# Changing an antibody against a Nostocales helix-turn-helix protein

The target is a helix-turn-helix domain-containing protein from Nostocales: MKVRRIERKEIETPLLPKQIAQAQKNSGKAISEICEAVGFSRTYWYQIVNGREEAIAEETLRKIEEVLDVDFGVSFDD

The starting antibody Fv, numbered sequentially along each chain: VH: QVQLKQSGPGLVQPSQSLSITCTVSGFSLTDYEVHWVRQSPGKGLEWLGVIWRKGSTQYNTPFTSRLSINKDNSKSQVFFKMNSLQSNDTAIYYCARDEGRRSLDMAYWGQGTLVTVSA VL: DILLTQSPVILSVSPGERVSFSCRASQSIAKYLHWYQQRTNGSPRLLIKYASKLADGIPSRFSGSGSGTDFTLSINSVESEDIADYYCQQNVFEPYTFGAGTKLELK

The two are predicted to dock like this:
Amino acid sequence: MKVRRIERKEIETPLLPKQIAQAQKNSGKAISEICEAVGFSRTYWYQIVNGREEAIAEETLRKIEEVLDVDFGVSFDD
Amino acid sequence: QVQLKQSGPGLVQPSQSLSITCTVSGFSLTDYEVHWVRQSPGKGLEWLGVIWRKGSTQYNTPFTSRLSINKDNSKSQVFFKMNSLQSNDTAIYYCARDEGRRSLDMAYWGQGTLVTVSA
Amino acid sequence: DILLTQSPVILSVSPGERVSFSCRASQSIAKYLHWYQQRTNGSPRLLIKYASKLADGIPSRFSGSGSGTDFTLSINSVESEDIADYYCQQNVFEPYTFGAGTKLELK
Repeated sequence: MKVRRIERKEIETPLLPKQIAQAQKNSGKAISEICEAVGFSRTYWYQIVNGREEAIAEETLRKIEEVLDVDFGVSFDD
Repeated sequence: QVQLKQSGPGLVQPSQSLSITCTVSGFSLTDYEVHWVRQSPGKGLEWLGVIWRKGSTQYNTPFTSRLSINKDNSKSQVFFKMNSLQSNDTAIYYCARDEGRRSLDMAYWGQGTLVTVSA
Repeated sequence: DILLTQSPVILSVSPGERVSFSCRASQSIAKYLHWYQQRTNGSPRLLIKYASKLADGIPSRFSGSGSGTDFTLSINSVESEDIADYYCQQNVFEPYTFGAGTKLELK
């Protein structure tokens, strides 16, 4: 029998809130449009871009990148 | 094996348009964005814009009215077009790709296209 | 726009000397600063990524340091093949910007 511990990996992205805000502005998409496409609330959007979230899931970031058609240069692999 | 090959040098008369084709190999344009950068004696290296994976574009502010970047994923080609060239647009123009997915350092560069705007 | 200020404009050195190149950003760019080498008639070549990581195929005599606004590229023992122009570049905020460059030349 094996015992499994799941570890999470985090990376510091201190400028990501501002990068996401810039990308939304550059896209010309409304915040409500982005939120509907990603599947979260406008409140959560503002928590992200105002830097009030301690961390976000990689899946959330990748959905934002997909909707905005951008790459924020965040990689866990090196 | 990642390569970006640019169409050859151009002599352009004032107020005319510049067109450069960047033909890529070793990767798919559906997986990587392509940036355009020029280098001139007056302004050095200058980022011009990007075409993202799904075809969205962003241009550096001075160029928004006269720059158009497009691509054909099936032909592995990126098309750079700039209108209304003047003498200060004389430069070497580059297309470039990042090093890897979600890595925005520009690791792969085309050979450059010298564009001279004549009097 | 984020201004990258490189200094000095020209570095003149003898082979085997240690040299350092400075790049200062007009606002914090964290570690999103890359260094490029450009030899005469060549395309830019990535040397250092994310302030301090050596790019593939780059000799270990090259190193980078810094975070925030102040960044340094160093060559611990200059070789003749290192004669080139050196540029810093940020890619965290559009428009992406380059420094004006530092020329490395041999005495």

All structures and binding effects described here are predictions, and none has been measured.

## CDR-H3 and the light-chain loops

What happens when heavy-chain Arg102 to Leu is combined with light-chain Tyr32 to Glu? The pair is strongly disfavored by the calculation, and the starting design stays. Arg102 forms a salt bridge with target Glu58 and a backbone hydrogen bond to Asp71, while Tyr32 rests on target Leu15. Leucine cannot supply the charge, and glutamate is a poor partner for a hydrophobic side chain. Either could matter, but the variant has no reliable pose to inspect.

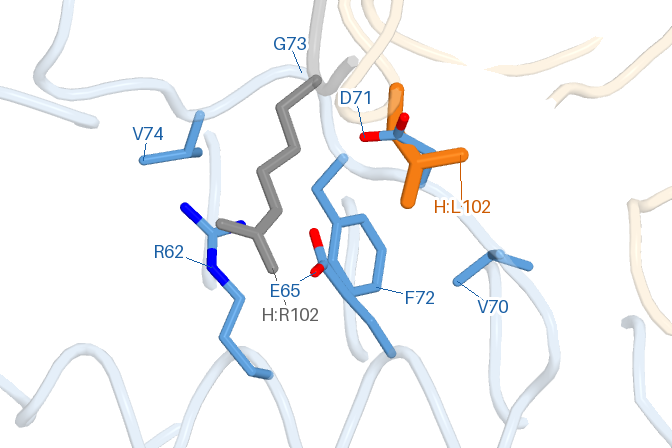
Heavy-chain Arg102 to Leu, overlaid on the earlier pose near target Arg62 and Asp71, with the old side chain gray, the new one orange and target residues blue. In every panel, a dashed line is a polar contact in that particular model; a bond that most other predictions lack is treated as absent in the text.

How does light-chain Phe93 to Leu fare? Predicted affinity is higher, and this becomes the best design so far. The CDR-L3 phenylalanine lies against target Leu15, Lys18 and Gln19. Leucine gives up Leu15 but keeps the others, and neighboring light-chain Glu94 settles against target Gln22. A smaller hydrophobic side chain may fit this helix more comfortably.

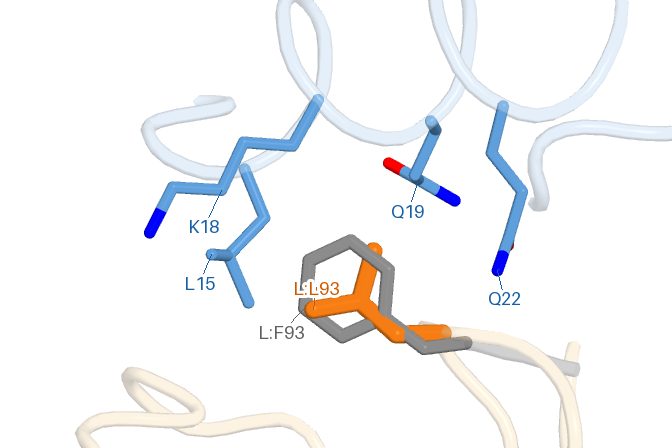
Light-chain Phe93 to Leu beside target Leu15, Lys18, Gln19 and Gln22.

What does heavy-chain Arg102 to His do on its own? It scores far below the best design so far and is dropped. Histidine is shorter and mostly uncharged, so it probably cannot reproduce the salt bridge to target Glu58. With no dependable model of the complex, that remains a guess.

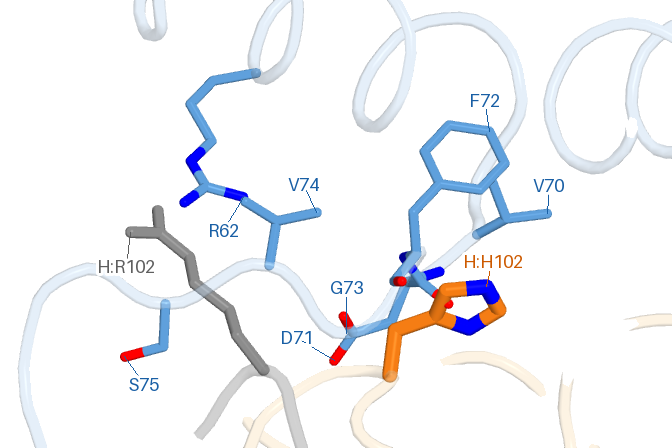
Heavy-chain Arg102 to His, overlaid on the earlier pose near target Arg62, Asp71 and Ser75.

And if heavy-chain Arg102 to His comes with heavy-chain Asp105 to Ala and light-chain Tyr96 to Trp? The predicted effect is positive, and all three changes are carried forward. His102 hydrogen-bonds to target Arg62 and Asp71 and lies against Ser75, without arginine's positive charge beside Arg62. Positions 105 and 96 make no lasting target contact before or after. Since histidine alone fares badly, one or both companions must matter, perhaps by shaping CDR-H3.

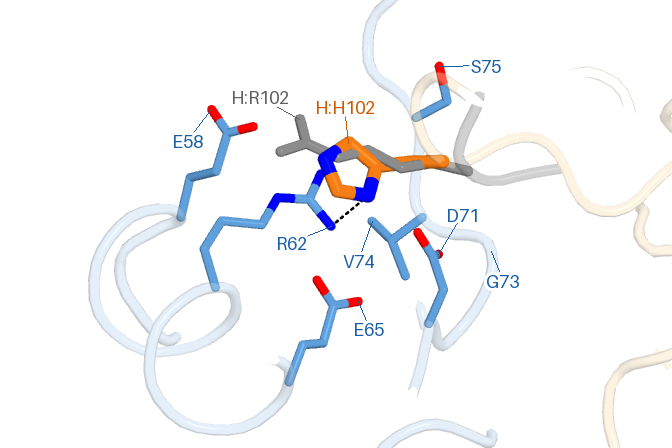
Heavy-chain Arg102 to His among target Glu58, Arg62, Asp71 and Ser75.

What follows from light-chain Val92 to Thr together with Glu94 to Leu? Predicted affinity is about the same, so neither is kept. Threonine, similar in shape to valine, retains the contact with target Leu15 and the backbone hydrogen bond to Gln19. Leu94 gives up the hydrogen bond to target Asn26 but leans on Gln22 and keeps its backbone bond there. The preserved main-chain bonds may explain the tolerance.

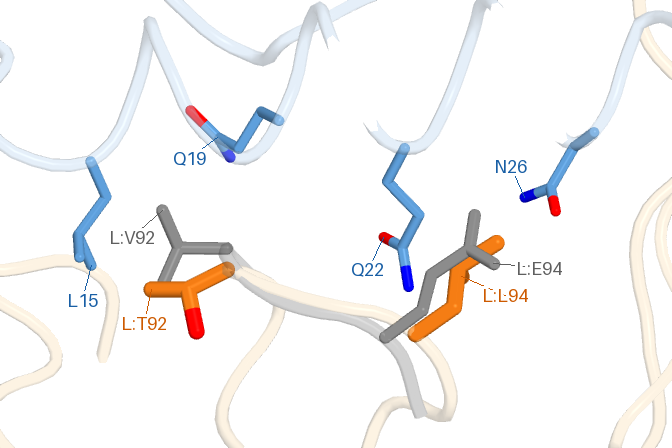
Light-chain Val92 to Thr and Glu94 to Leu along target Leu15, Gln19, Gln22 and Asn26.

## Around the target loop at Asp71 and Gly73

Where do heavy-chain Leu104 to Gly and light-chain Tyr50 to Leu leave the design? They put it far below the best design so far in the calculation. Leu104 covers target Asp71 and Gly73, and glycine loses that contact. Tyr50, in CDR-L2, hydrogen-bonds to the backbone of target Gly73, whereas leucine only grazes Ser75 and Asp77. Both changes loosen the hold on one loop, and this round cannot divide the cost between them.

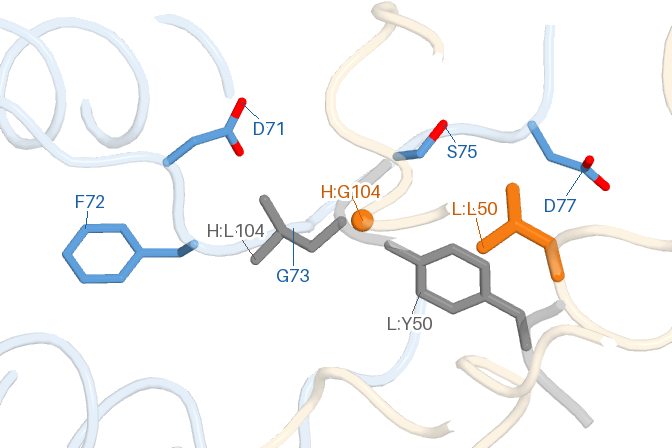
Heavy-chain Leu104 to Gly and light-chain Tyr50 to Leu around target Asp71, Gly73 and Ser75.

What about heavy-chain Leu104 to Asn with light-chain Lys31 to Asn? The calculation favors the pair, which joins the best design so far. Asn104 stays against target Gly73 and adds a hydrogen bond to the Asp71 backbone. Heavy-chain His102 lets go of target Asp71 but pairs backbone to backbone with Val74, and light-chain Tyr32 gains a bond to the target's Phe72 backbone. A small amide plausibly suits this exposed main chain, though Asn31, which has no stable target contact, could contribute indirectly.

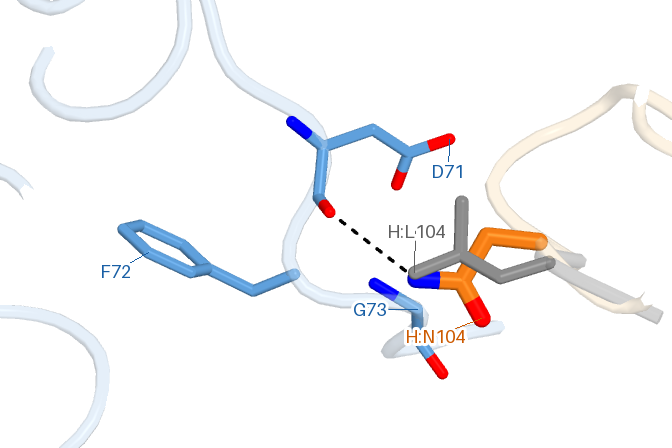
Heavy-chain Leu104 to Asn beside target Asp71, Phe72 and Gly73.

How does the design respond to heavy-chain His102 to Gln plus Asn104 to Arg? Predicted affinity is much lower, and both are discarded. Arg104 keeps the bond to the target's Asp71 backbone and also touches Phe72. Gln102, however, loses histidine's bonds to target Arg62 and Val74, and heavy-chain Arg101 moves in beside Arg62, bringing like charges together. CDR-H3 appears to shift unfavorably, and either change could be responsible.

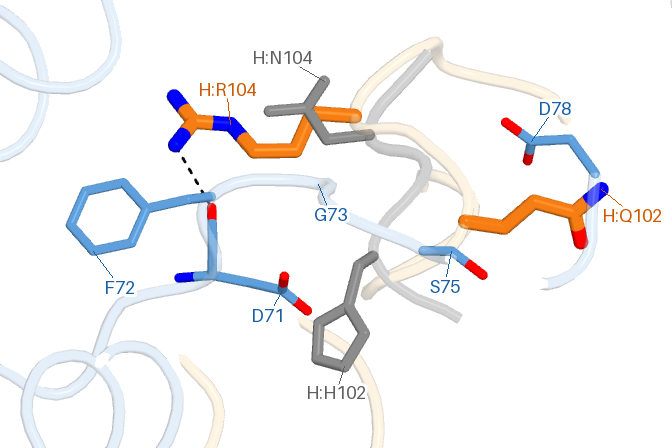
Heavy-chain His102 to Gln and Asn104 to Arg near target Asp71, Gly73 and Ser75, with the old binder overlaid on the new pose.

## CDR-H2 and the light-chain contacts

What is the effect of heavy-chain Arg53 to Asn with light-chain Val92 to His and Glu94 to His? The predicted effect is strongly negative, and the set is rejected. The original residues bond through their backbones to target Asp69, Gln19 and Gln22, respectively. Histidine rings might crowd the target helix, but the variant yields no trustworthy pose, so the cause is unresolved.

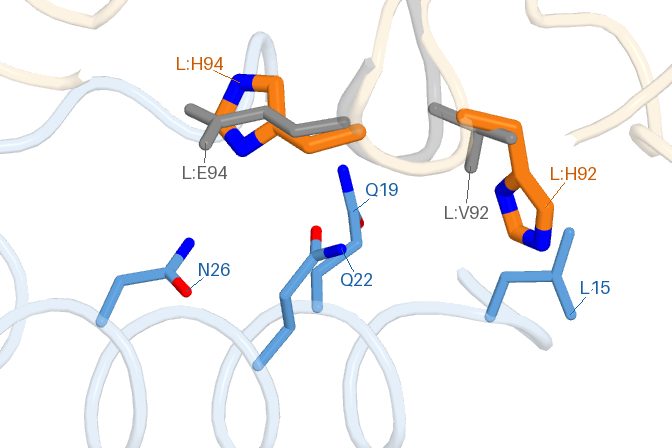
Light-chain Val92 to His and Glu94 to His, overlaid on the earlier pose by target Leu15, Gln19, Gln22 and Asn26.

How does light-chain Tyr50 to Val compare? It scores far below the best design so far, and tyrosine stays. Tyr50 both rests on target Gly73 and hydrogen-bonds to its backbone, while valine makes no persistent contact. Heavy-chain Arg101 also loses its salt bridge to target Asp77. Together with the earlier leucine variant, this suggests that tyrosine's reach and hydroxyl matter here.

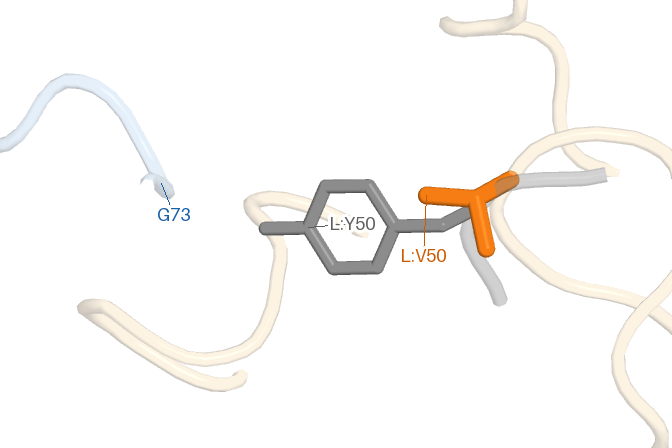
Light-chain Tyr50 to Val beside target Gly73.

What comes of heavy-chain Gly55 to Leu and Ser56 to Asn? The calculation is essentially indifferent, so the best design so far stands. Both CDR-H2 positions keep their backbone hydrogen bonds to target Asp69. Asn56 trades serine's side-chain bond for bonds to the target backbone at Leu68 and Asp69. Because much of this grip comes from the main chain, it can apparently accommodate different side chains.

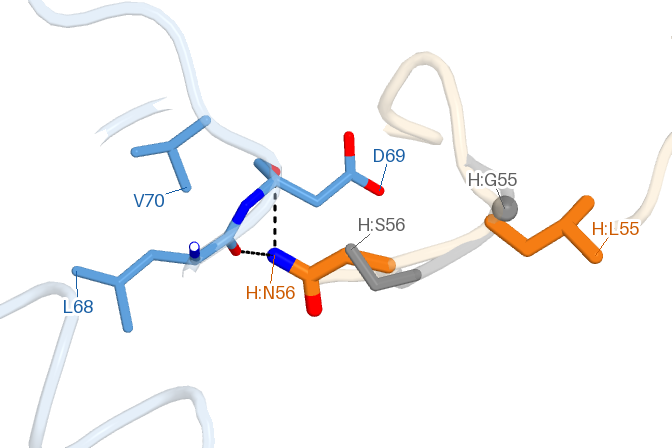
Heavy-chain Gly55 to Leu and Ser56 to Asn near target Leu68, Asp69 and Val70.

What if heavy-chain Trp52 to Arg is paired with His102 to Arg? Predicted affinity hardly moves, and neither is adopted. Arg52 still lies against target Asp69 and Val70 but loses tryptophan's contact with Asp71. Arg102 gains a salt bridge to target Glu65, yet sits near the positive Arg62 and lacks histidine's bonds to Arg62 and Val74. The gains and losses may simply cancel.

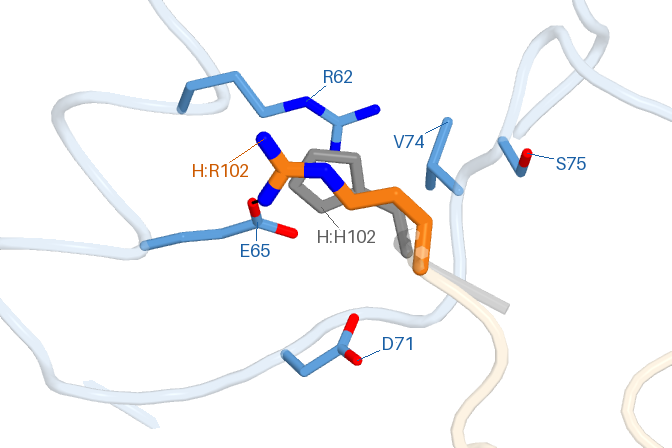
Heavy-chain His102 to Arg among target Arg62, Glu65, Val74 and Ser75.

What does light-chain Tyr32 to Glu do alone? It is strongly disfavored by the calculation and set aside. By now this CDR-L1 tyrosine hydrogen-bonds to the backbone of target Phe72 and Gly73 and lies against Gly73. Glutamate scarcely reaches Gly73. Losing the ring and hydroxyl probably explains the drop, and negative charge is unlikely to help beside an aspartate-rich loop.

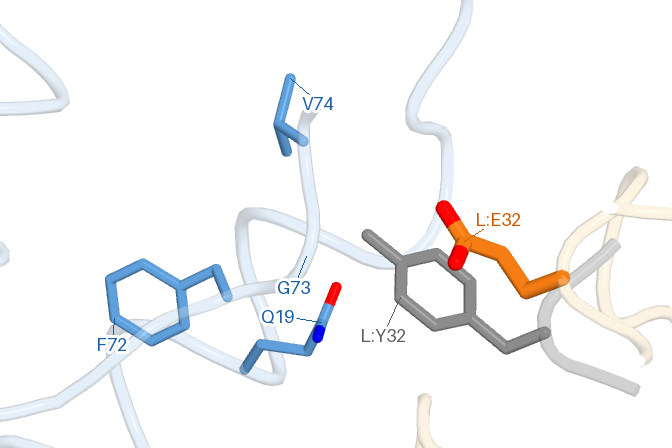
Light-chain Tyr32 to Glu near target Phe72 and Gly73.

How do heavy-chain Asn104 to Gln, light-chain Val92 to Ile and light-chain Leu93 to Ile perform together? Predicted affinity is far lower, so none is retained. Ile92 newly touches target Pro14, and Ile93 reaches Leu15. However, the longer Gln104 loses the bond to the target's Asp71 backbone, and heavy-chain His102 loses its pairing with target Val74. Those bonds may be worth more than the added packing, though no change is isolated here.

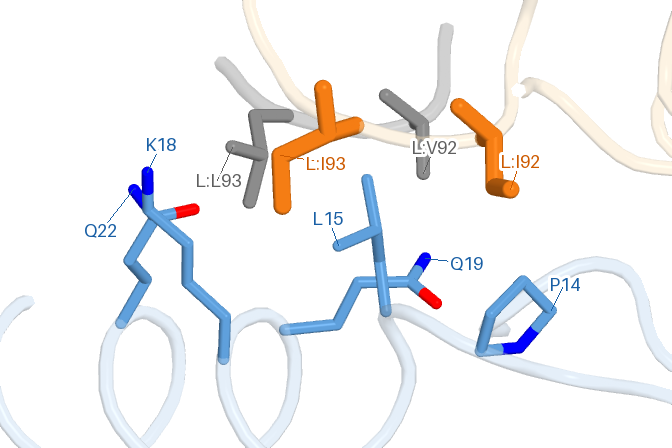
Light-chain Val92 to Ile and Leu93 to Ile against target Pro14, Leu15, Lys18, Gln19 and Gln22.

What results from heavy-chain Arg53 to His with Gly55 to Asn? The pair scores about level with the best design so far, which is unchanged. Both positions lose their backbone hydrogen bonds to target Asp69 and only brush the surface, while light-chain Tyr32 gains contact with target Phe72. The contacts do not clearly explain why so little is lost.

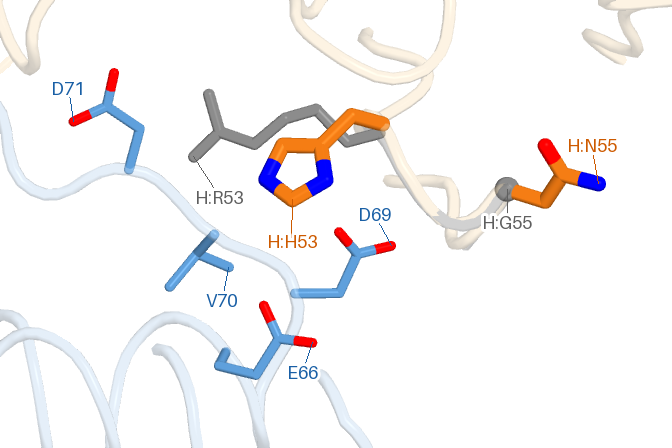
Heavy-chain Arg53 to His and Gly55 to Asn near target Glu66 and Asp69.

What about heavy-chain Arg53 to Lys and Lys54 to Tyr, along with light-chain Lys53 to Arg? The predicted effect is sharply negative, and all three are dropped. Heavy-chain Arg53 bonds through its backbone to target Asp69, and light-chain Lys53 forms a salt bridge with target Asp78. Both of their replacements preserve charge. Tyrosine cannot maintain heavy-chain Lys54's salt bridge to target Glu66, making it the likeliest cause, but no credible pose is available to check.

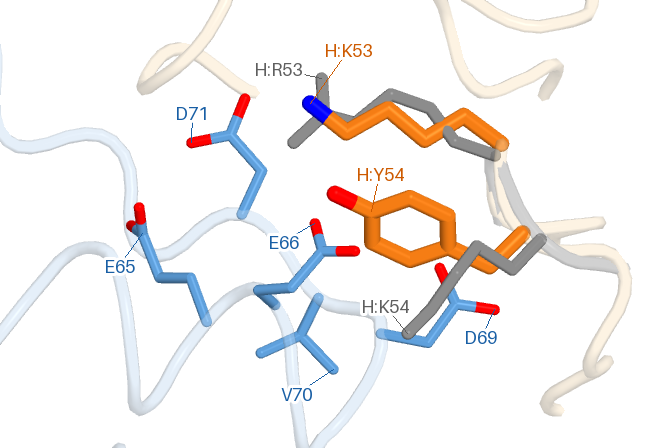
Heavy-chain Arg53 to Lys and Lys54 to Tyr, overlaid on the earlier pose near target Glu66 and Asp69.

What does light-chain Glu94 to Leu do by itself? The predicted effect is neutral, and glutamate stays. The hydrogen bond to target Asn26 disappears, while the backbone bond to Gln22 survives. As in the round that included Thr92, the bond to Asn26 seems dispensable.

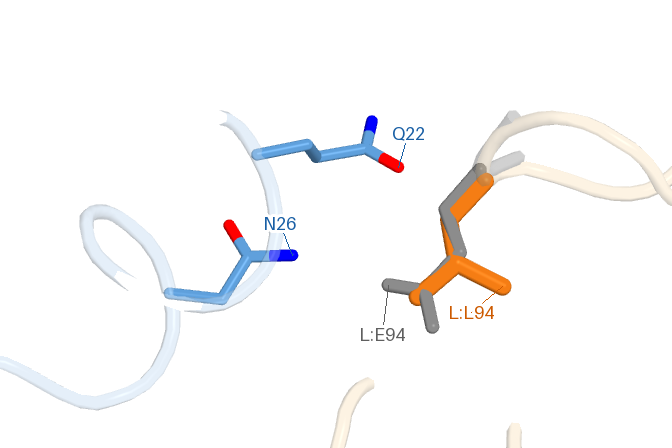
Light-chain Glu94 to Leu beside target Gln22 and Asn26.

## What this target wants from a binder

The best design overall is: VH: QVQLKQSGPGLVQPSQSLSITCTVSGFSLTDYEVHWVRQSPGKGLEWLGVIWRKGSTQYNTPFTSRLSINKDNSKSQVFFKMNSLQSNDTAIYYCARDEGRHSNAMAYWGQGTLVTVSA VL: DILLTQSPVILSVSPGERVSFSCRASQSIANYLHWYQQRTNGSPRLLIKYASKLADGIPSRFSGSGSGTDFTLSINSVESEDIADYYCQQNVLEPWTFGAGTKLELK

It carries heavy-chain Arg102 to His, Leu104 to Asn and Asp105 to Ala, with light-chain Lys31 to Asn, Phe93 to Leu and Tyr96 to Trp. Its predicted affinity is far higher than the starting design's, and its interface is modelled with confidence.

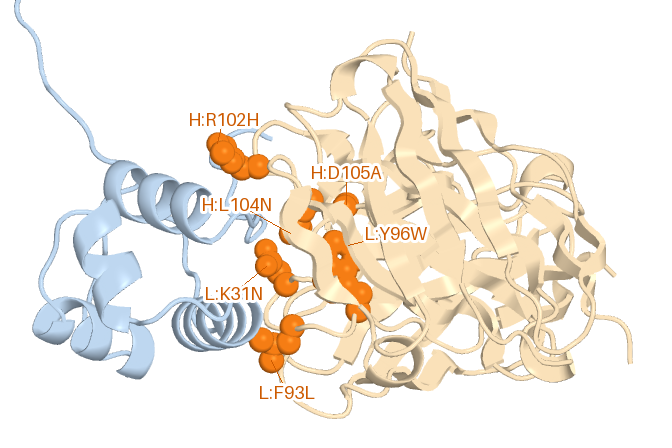
The final complex, with the target pale blue, the binder pale orange and side chains that differ from the start as orange spheres.

Above all, the predictions favor hydrogen bonds to the target's exposed backbone from Asp71 to Val74. Light-chain Tyr32 and Tyr50 have the clearest support, since glutamate at the first or valine at the second is very costly. The calculation also favors a small amide at heavy-chain 104 and histidine at heavy-chain 102, each in the company of the changes that arrived with it.

Along the target helix from Leu15 to Gln22, the predictions favor leucine over phenylalanine at light-chain 93 and accept valine or threonine at 92. Around the acidic target residues, the favored design keeps positive partners: heavy-chain Lys54 for Glu66, heavy-chain Arg101 for Asp77 and light-chain Lys53 for Asp78. Heavy-chain 55 and 56 and light-chain 94 tolerate some variety.

The predictions argue against removing either tyrosine, introducing His102 without its supporting changes, or trading hydrogen bonds to the target loop for extra hydrophobic contact on the helix.